# Designing a minibinder for the copper chaperone PCu(A)C

The target is the copper chaperone PCu(A)C from Pseudomonadota.

Target sequence: MRRLMAALLCIGFVSAPAAADEVKAGTITIADAWARATPPAAQVGGAYLILKNAGSPDKLVSASTPVAERTEFHRMSLEDGVMKMRHLPAIEVPAHGTIELKPGGTHLMLVGLKQPLKEGERFPLTLRFERSGTVELQVAVRKMGASGHGSH

Starting minibinder: EDEIRIKFYYEIEPDGDKNTFYLILQHGDVPIKIELKDVKPDKDSIIEFVIDNFPTILSLLLKNQ

In silico complex, binder last:
């Protein structure tokens, strides 16, 4: 009696999470796009990224996302117990420069959130540059605020 | 040119053998008081908390007019 043993080879495709490592628009490279998770009734969210310019001066002039009614550019600073926040009409990106949008500095403000931003999710963001054109990228939602990085 | 200004400071209240820390945020007439949990009671850690939670803080302030 012969027995035939068939080995079943299961090849699983594990999709890596599509984190936006880098996205290019003309001479602009956009990197490390992320947003802070929000509690359920939040009306405003924050998003951050890095702009690297390998060419002539440019400007980020508008941004939009389906998760909010409007996206604005803001700069934050803290001085002697006062938080100041100023609207920016555009973000200048100097020739051969790098602009980091980060908490406590220049950032994207997502105004009129349609639903909470949940950690581990991603959402599309469209950026329009004056010279380098329009690009869409994915924004990774990170944990809600409360950094454990106290020190100096 | 429009600039939003939010004053913040903290208060310490005794709570048995330890202190409870509160963040006070003021924009307009009515302050918001937030109990600080899991935040070291020092200036740099409180500033980092404000920065890290700015969208939530702004949402709370807008609701309170």
């Amino acid at each position: 009696m012969r027995r035939l043993m068939a080995a079943l080879l299961c090849i699983g495709f594990v999709s890596a999470p599509a984190a936006a490592d880098e996205v290019k628009a003309g001479t602009i490279t956009i990197a490390d796009a992320w947003a802070r998770a929000t509690p359920p009734a939040a009306q405003v969210g924050g998003a951050y990224l890095i702009l690297k310019n390998a060419g002539s001066p440019d400007k980020l002039v508008s941004a939009s996302t389906p998760v909010a009614e409007r996206t604005e550019f803001h700069r934050m600073s803290l001085e002697d117990g006062v938080m100041k926040m100023r609207h920016l009409p555009a973000i200048e990106v100097p020739a051969h420069g790098t602009i980091e949008l980060k908490p406590g500095g220049t950032h994207l403000m997502l105004v009129g959130l349609k639903q909470p931003l949940k950690e581990g999710e991603r959402f599309p963001l469209t950026l329009r540059f004056e010279r380098s054109g329009t690009v869409e990228l994915q924004v990774a939602v990170r944990k809600m605020g409360a950094s454990g990085h106290g020190s100096h | 040119e429009d600039e939003i200004r939010i004053k913040f400071y903290y208060e310490i209240e005794p709570d048995g053998d330890k202190n409870t820390f509160y963040l006070i945020l003021q924009h307009g007439d009515v302050p918001i008081k937030i109990e600080l949990k899991d935040v070291k009671p020092d200036k740099d850690s409180i500033i980092e908390f404000v920065i890290d939670n700015f969208p939530t803080i702004l949402s709370l302030l807008l609701k309170n007019q």

All structures and binding changes described here come from computation, with none measured in the lab.

## The opening loop and the helix

What happens when the starting design, our first parent, receives E3P and K63R? Predicted binding is reduced. The binder's Glu3 lies against the target's Lys84 and forms a salt bridge with Arg86, while binder Lys63 only grazes the target. Proline cannot keep that charge pair, but the variant has no reliable pose in which to examine either replacement.

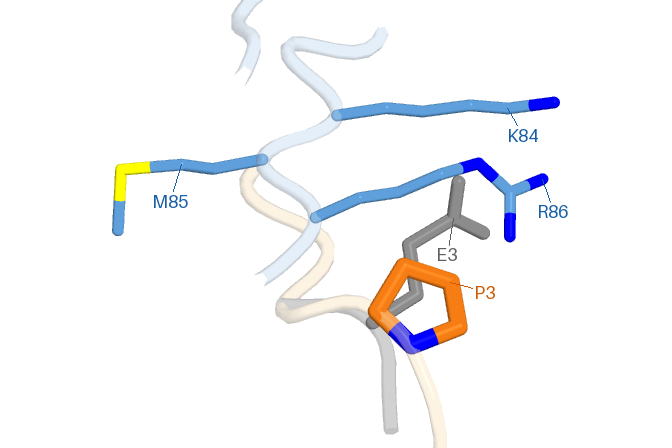
E3P beside target Lys84, Met85 and Arg86, with the old side chain gray, the new one orange and target residues blue, as in all close-ups. In every panel, a dashed line is a polar contact in that particular model; the text counts only contacts that most of the models share.

How about E3N with V50W? This is a poorer predicted binder, again with an uncertain pose. Asparagine removes the charge facing target Arg86, and tryptophan may crowd target Met83, where valine used to rest. Either could be responsible.

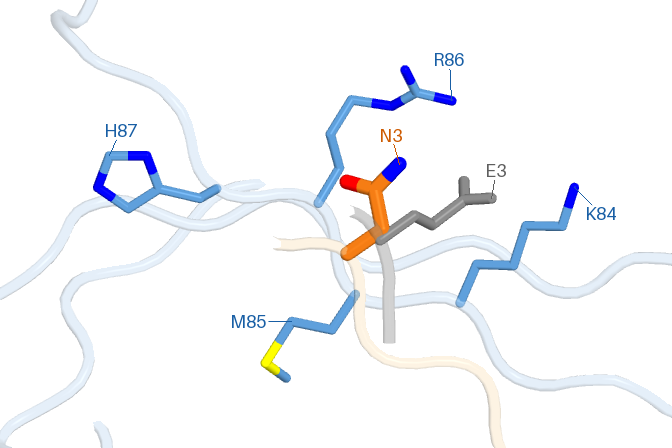
E3N near target Lys84, Met85, Arg86 and His87.

What does S45V do alone? It is predicted to diminish binding greatly, and no dependable pose emerges. The binder's Ser45 has no consistent target partner, so contacts offer no explanation. Valine's branched side chain might disturb the helix.

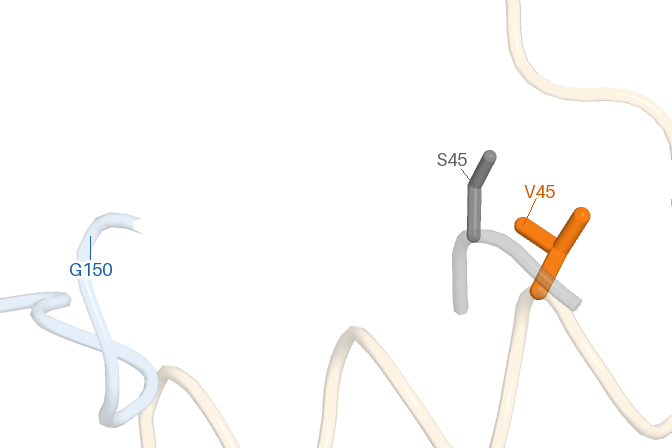
S45V shown with target Gly150.

And if the helix receives P55F and S59N? Predicted binding is improved. Pro55 touched the target's Val44 and Gly45, whereas Phe55 covers Gly45, Gly46 and His107. Glycines leave backbone exposed, which plausibly suits a flat ring. Asn59 preserves serine's hydrogen bonds to the backbone of target Gln43 and Val44. Although salt bridges to target Arg36 and Arg86 drop out, the pair prevails and enters the parent.

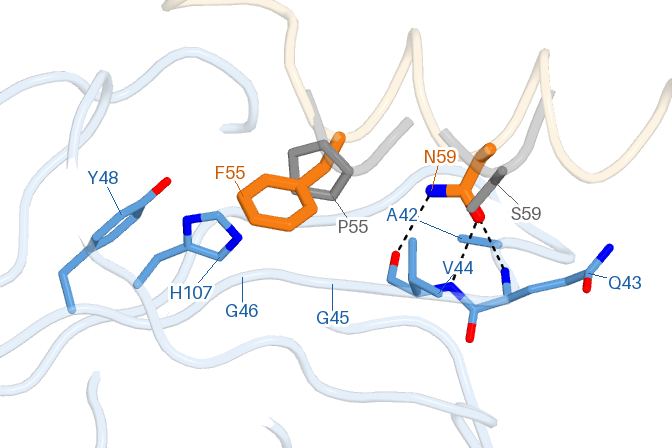
P55F and S59N among target Ala42 through Gly46, Tyr48 and His107.

Where do I47R and N59K take this new parent? The variant is expected to be a weaker binder. Arg47 gains a hydrogen bond to the backbone of target Leu78. Lys59 bonds to target Gln43 but gives up asparagine's backbone bonds there and at Val44, perhaps the more valuable arrangement.

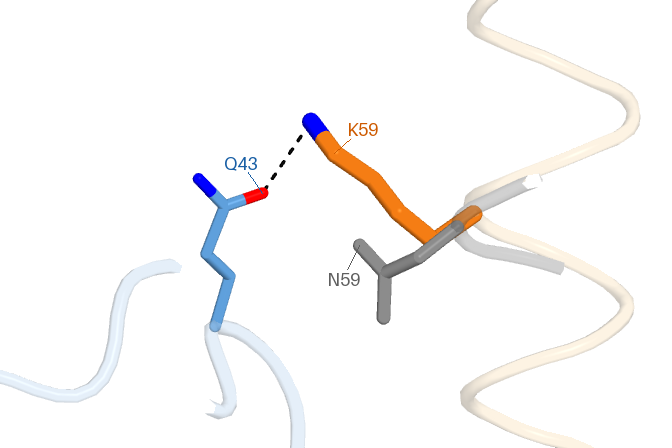
N59K at target Gln43, with the old binder laid onto the new pose.

## Around the target's methionines

What follows from I6W and F55Y? The predicted effect is negative. Trp6 keeps the backbone pairing with target Met83 and also reaches Met85, while Tyr55 adds a hydrogen bond to target His107. The binder's Phe54, however, loses touch with that histidine. Larger side chains may gain contacts at a neighbor's expense.

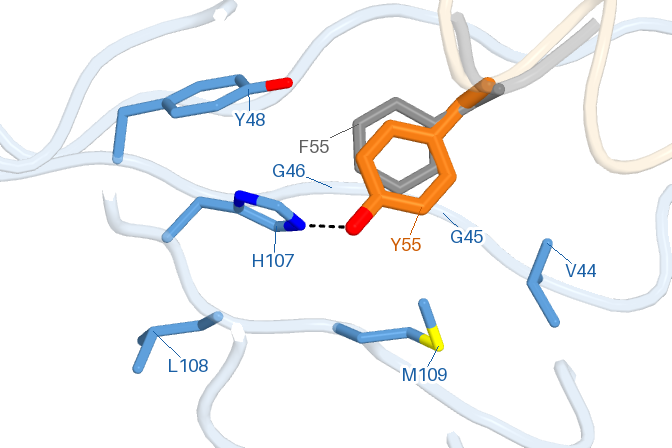
F55Y amid target Val44, Gly45, Gly46, His107 and Met109.

How does L58A fare? It is predicted to diminish binding. The binder's Leu58 rests on target Met85, whereas alanine merely brushes target Val44. A methyl group probably leaves this hydrophobic patch underfilled.

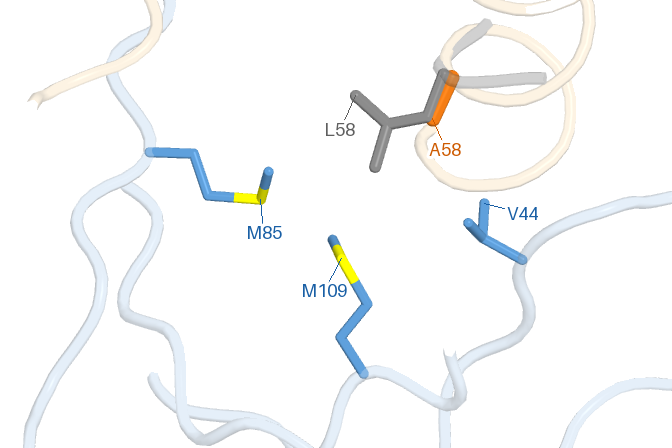
L58A facing target Val44, Met85 and Met109.

What about I6V, in the binder's strand? It yields a better predicted binder and is carried forward. Valine keeps both the backbone pairing and the side-chain contact with target Met83, so the contacts do not reveal why. Perhaps the smaller residue, still well suited to a strand, fits more comfortably.

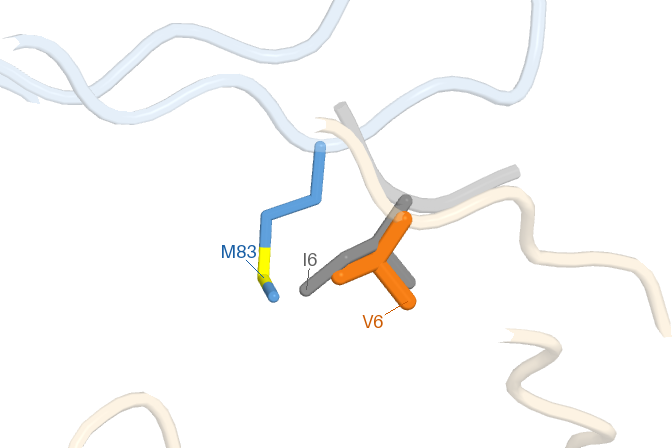
I6V against target Met83.

What comes of E3Q together with F54Q? Predicted binding is unchanged, and the parent stays. Binder residue 3 shifts from target Lys84 to Arg86. Gln54 loses phenylalanine's contact with target Met83 but keeps Met76 and Met85 and hydrogen-bonds to His107. The polar bond may compensate for lost hydrophobic surface.

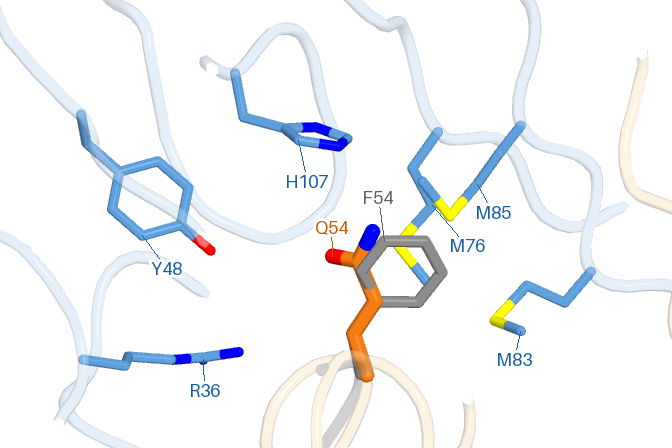
F54Q among target Met76, Met83, Met85 and His107.

Suppose we introduce E1M and V6M? We get a poorer predicted binder. Binder residue 1 skims the target either way, and Met6 retains valine's contacts with target Met83. Elsewhere, binder Arg5 leaves target Val82 and binder Ile47 leaves target Leu78. Together with the isoleucine and tryptophan results, this suggests that position 6 prefers a compact side chain.

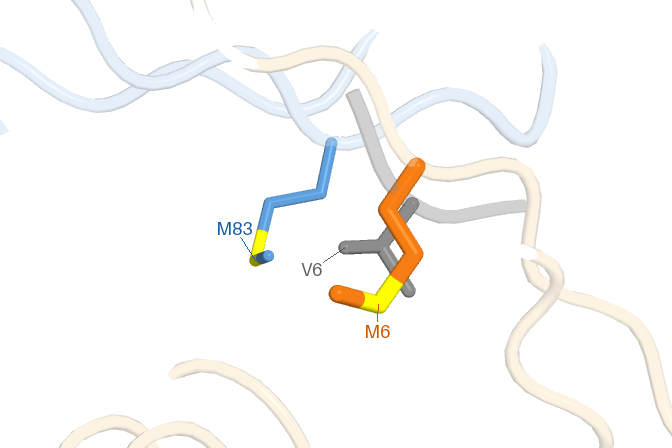
V6M next to target Met83.

What do I47D and E48K bring to the helix? Predicted binding is improved, and both replacements join the parent. Asp47 touches target Leu78 as isoleucine did, and binder residue 48 has no regular partner before or after. The contacts leave the gain unexplained, though rearranged charges could affect the helix itself.

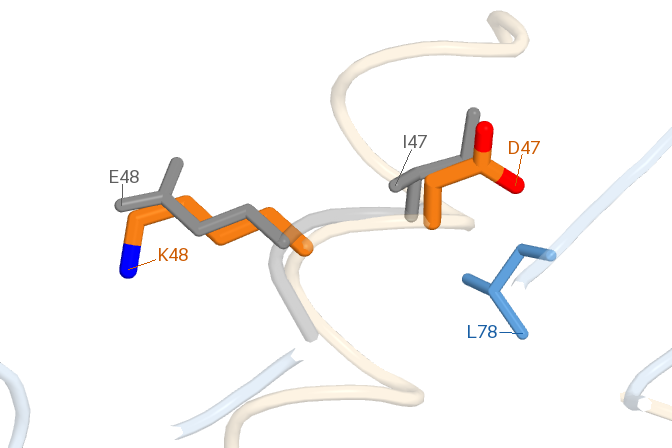
I47D and E48K near target Leu78.

What is the effect of R5I with F54P? Predicted binding stays about level, so neither is kept. Ile5 makes only glancing contacts, but it removes a positive charge beside target Lys84. Pro54 holds target Met76, Met83 and Met85 while losing His107. Relief of repulsion might offset the loss of the ring.

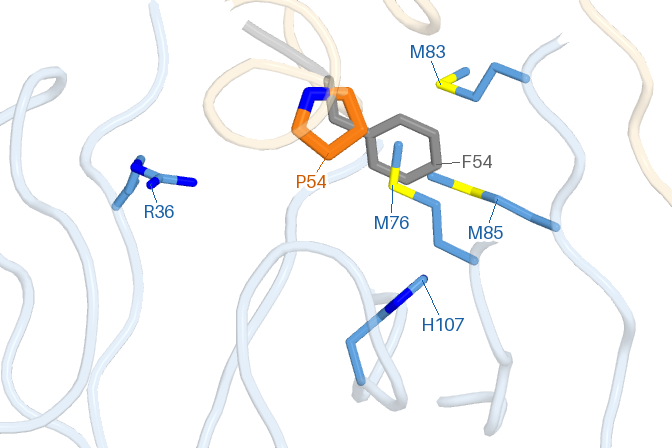
F54P with target Met76, Met83, Met85 and His107.

## The loop and the length of the helix

How does the parent respond to E3D and N59F? The predicted effect is negative. Asp3 gains hydrogen bonds with the backbone of target Met85 and His87 but lacks the salt bridge to Arg86 that Glu3 makes in this parent. Phe59 lies along target Ala41 through Gln43, unable to reproduce asparagine's hydrogen bonds, and binder Leu62 loses target Gln43 and Val44. Either replacement could account for the decline.

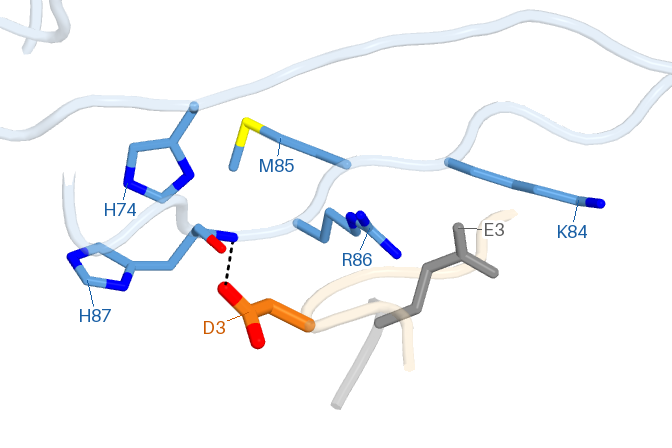
E3D alongside target Lys84, Met85, Arg86 and His87.

What if V50I accompanies L58V? The variant is expected to be a stronger binder and becomes the parent. Ile50 keeps target Leu78 but leaves Met83, and Val58 keeps target Val44 but leaves Met85. Meanwhile, binder Ile57 settles onto target Met83. The benefit may lie in how the hydrophobic face fits as a whole.

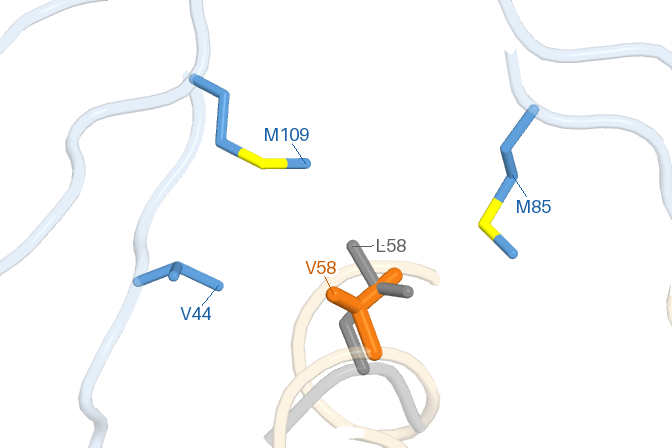
L58V opposite target Val44, Met85 and Met109.

What results from E1Q with F54P? Predicted binding is reduced. Gln1 loses the hydrogen bond from its backbone to target Arg86, and Pro54 gives up target Met83 and His107. Binder Ile4 also loses its side-chain contact with target Met85, suggesting a disturbance that extends to the strand.

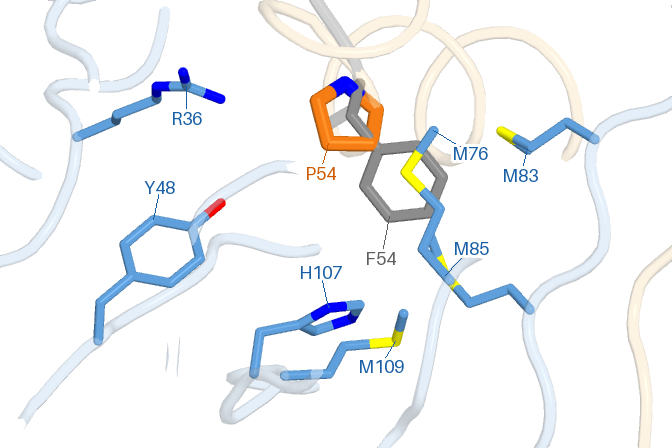
F54P set against target Met76, Met83, Met85 and His107.

And when F54P is paired with L36V? This too is a poorer predicted binder. Binder residue 36 has no lasting target contact in either form, while Pro54 retains only target Met76. In the strand, binder Ile4 slips off target Met85, and binder Phe8 off target Leu78 and Gly81. Proline, small and disruptive to helices, is the likelier cause.

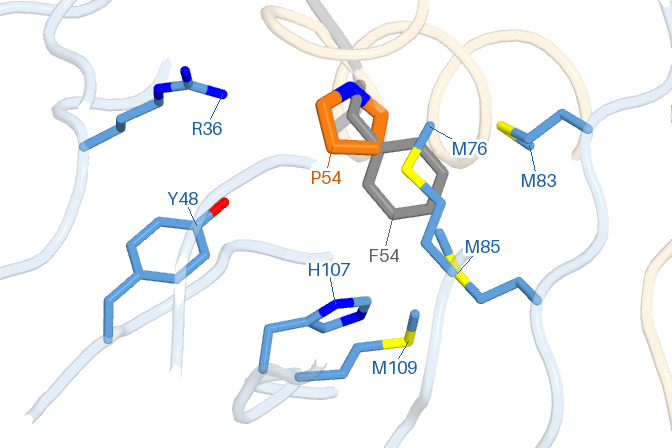
F54P near target Met76, Met83, Met85 and His107.

What happens with D29K and V58L? Predicted binding is essentially unchanged, and the parent stands. Binder residue 29 has no stable target contact. Leu58 regains target Met85 as binder Ile57 loses target Met83, apparently an even trade. This hints that V50I mattered in the earlier gain, although it is never tested alone.

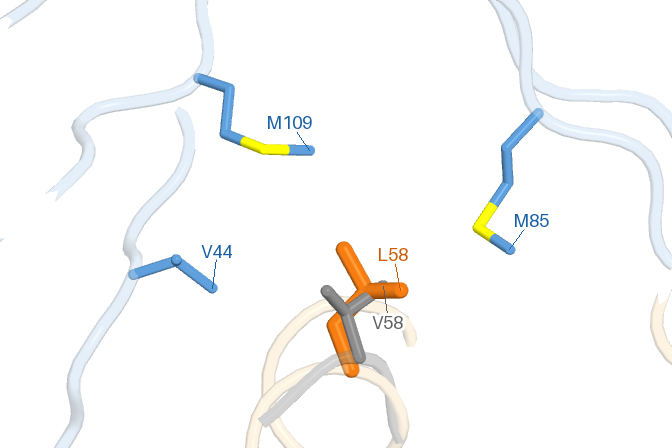
V58L beside target Val44, Met85 and Met109.

What about D29K with T56L? The predicted effect is neutral, and neither is adopted. Lys29 again has no regular partner. Leu56 presses against target Pro39 and Met144, where threonine only brushed Met144, so extra hydrophobic contact here seems to add little.

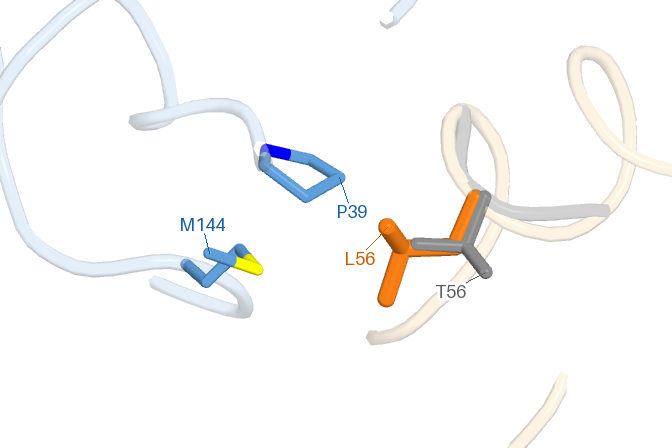
T56L with target Pro39 and Met144.

How does D29K fare with F54P? The pair is predicted to diminish binding. Lys29 still contributes no steady contact, while Pro54 loses target Met83 and His107, and binder Ile4 again leaves target Met85. Since D29K appears in two neutral variants, proline is the likelier culprit. Its one neutral showing came with R5I, in an earlier parent.

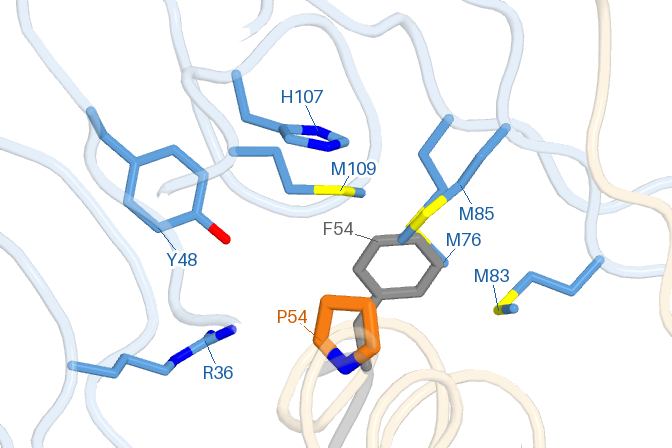
F54P facing target Met76, Met83, Met85 and His107.

## The interface as a whole

The best design carries I6V, I47D, E48K, V50I, P55F, L58V and S59N. It is a far better predicted binder than the starting design, and its interface is modelled with confidence.

Final minibinder: EDEIRVKFYYEIEPDGDKNTFYLILQHGDVPIKIELKDVKPDKDSIDKFIIDNFFTIVNLLLKNQ

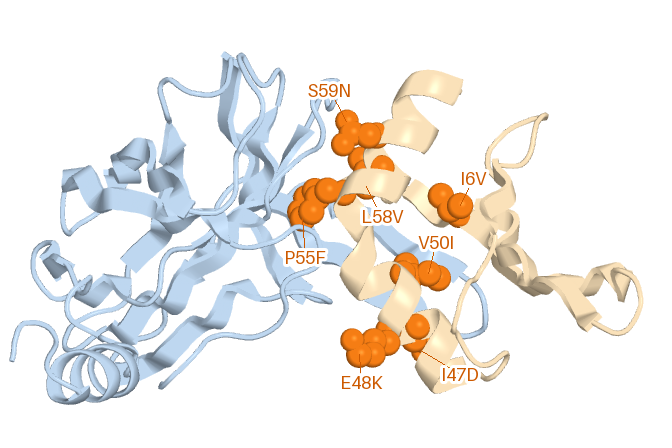
The final complex, with the target pale blue, the binder pale orange and side chains that differ from the start as orange spheres.

What does this target want? The predictions favor a binder strand whose Ile4, Val6 and Phe8 pair with the backbone of target Met85, Met83 and Gly81 while supplying hydrophobic contacts. Compact valine does best of the residues tried at position 6. Just before the strand, Glu3 pairs with target Arg86, though its charge may be dispensable, since a variant containing glutamine there holds level.

On the binder's helix, the predictions favor hydrophobic Ile50 and Ile51 at target Leu78, Phe54 among the methionines and His107, and Phe55 over Gly45 and Gly46. Glutamine appears tolerable at 54. Position 58 suits valine or leucine, and position 59 a small polar side chain such as asparagine that can bond to the backbone of target Gln43 and Val44. Asp47 and Lys48 are favored as a pair, for reasons the contacts do not show.

The clearest replacements to avoid are valine at binder position 45 and alanine at 58, each unfavorable alone. With less certainty, because they come paired with other changes, the predictions also disfavor proline at 54, bulky residues at 6, and lysine or phenylalanine at 59.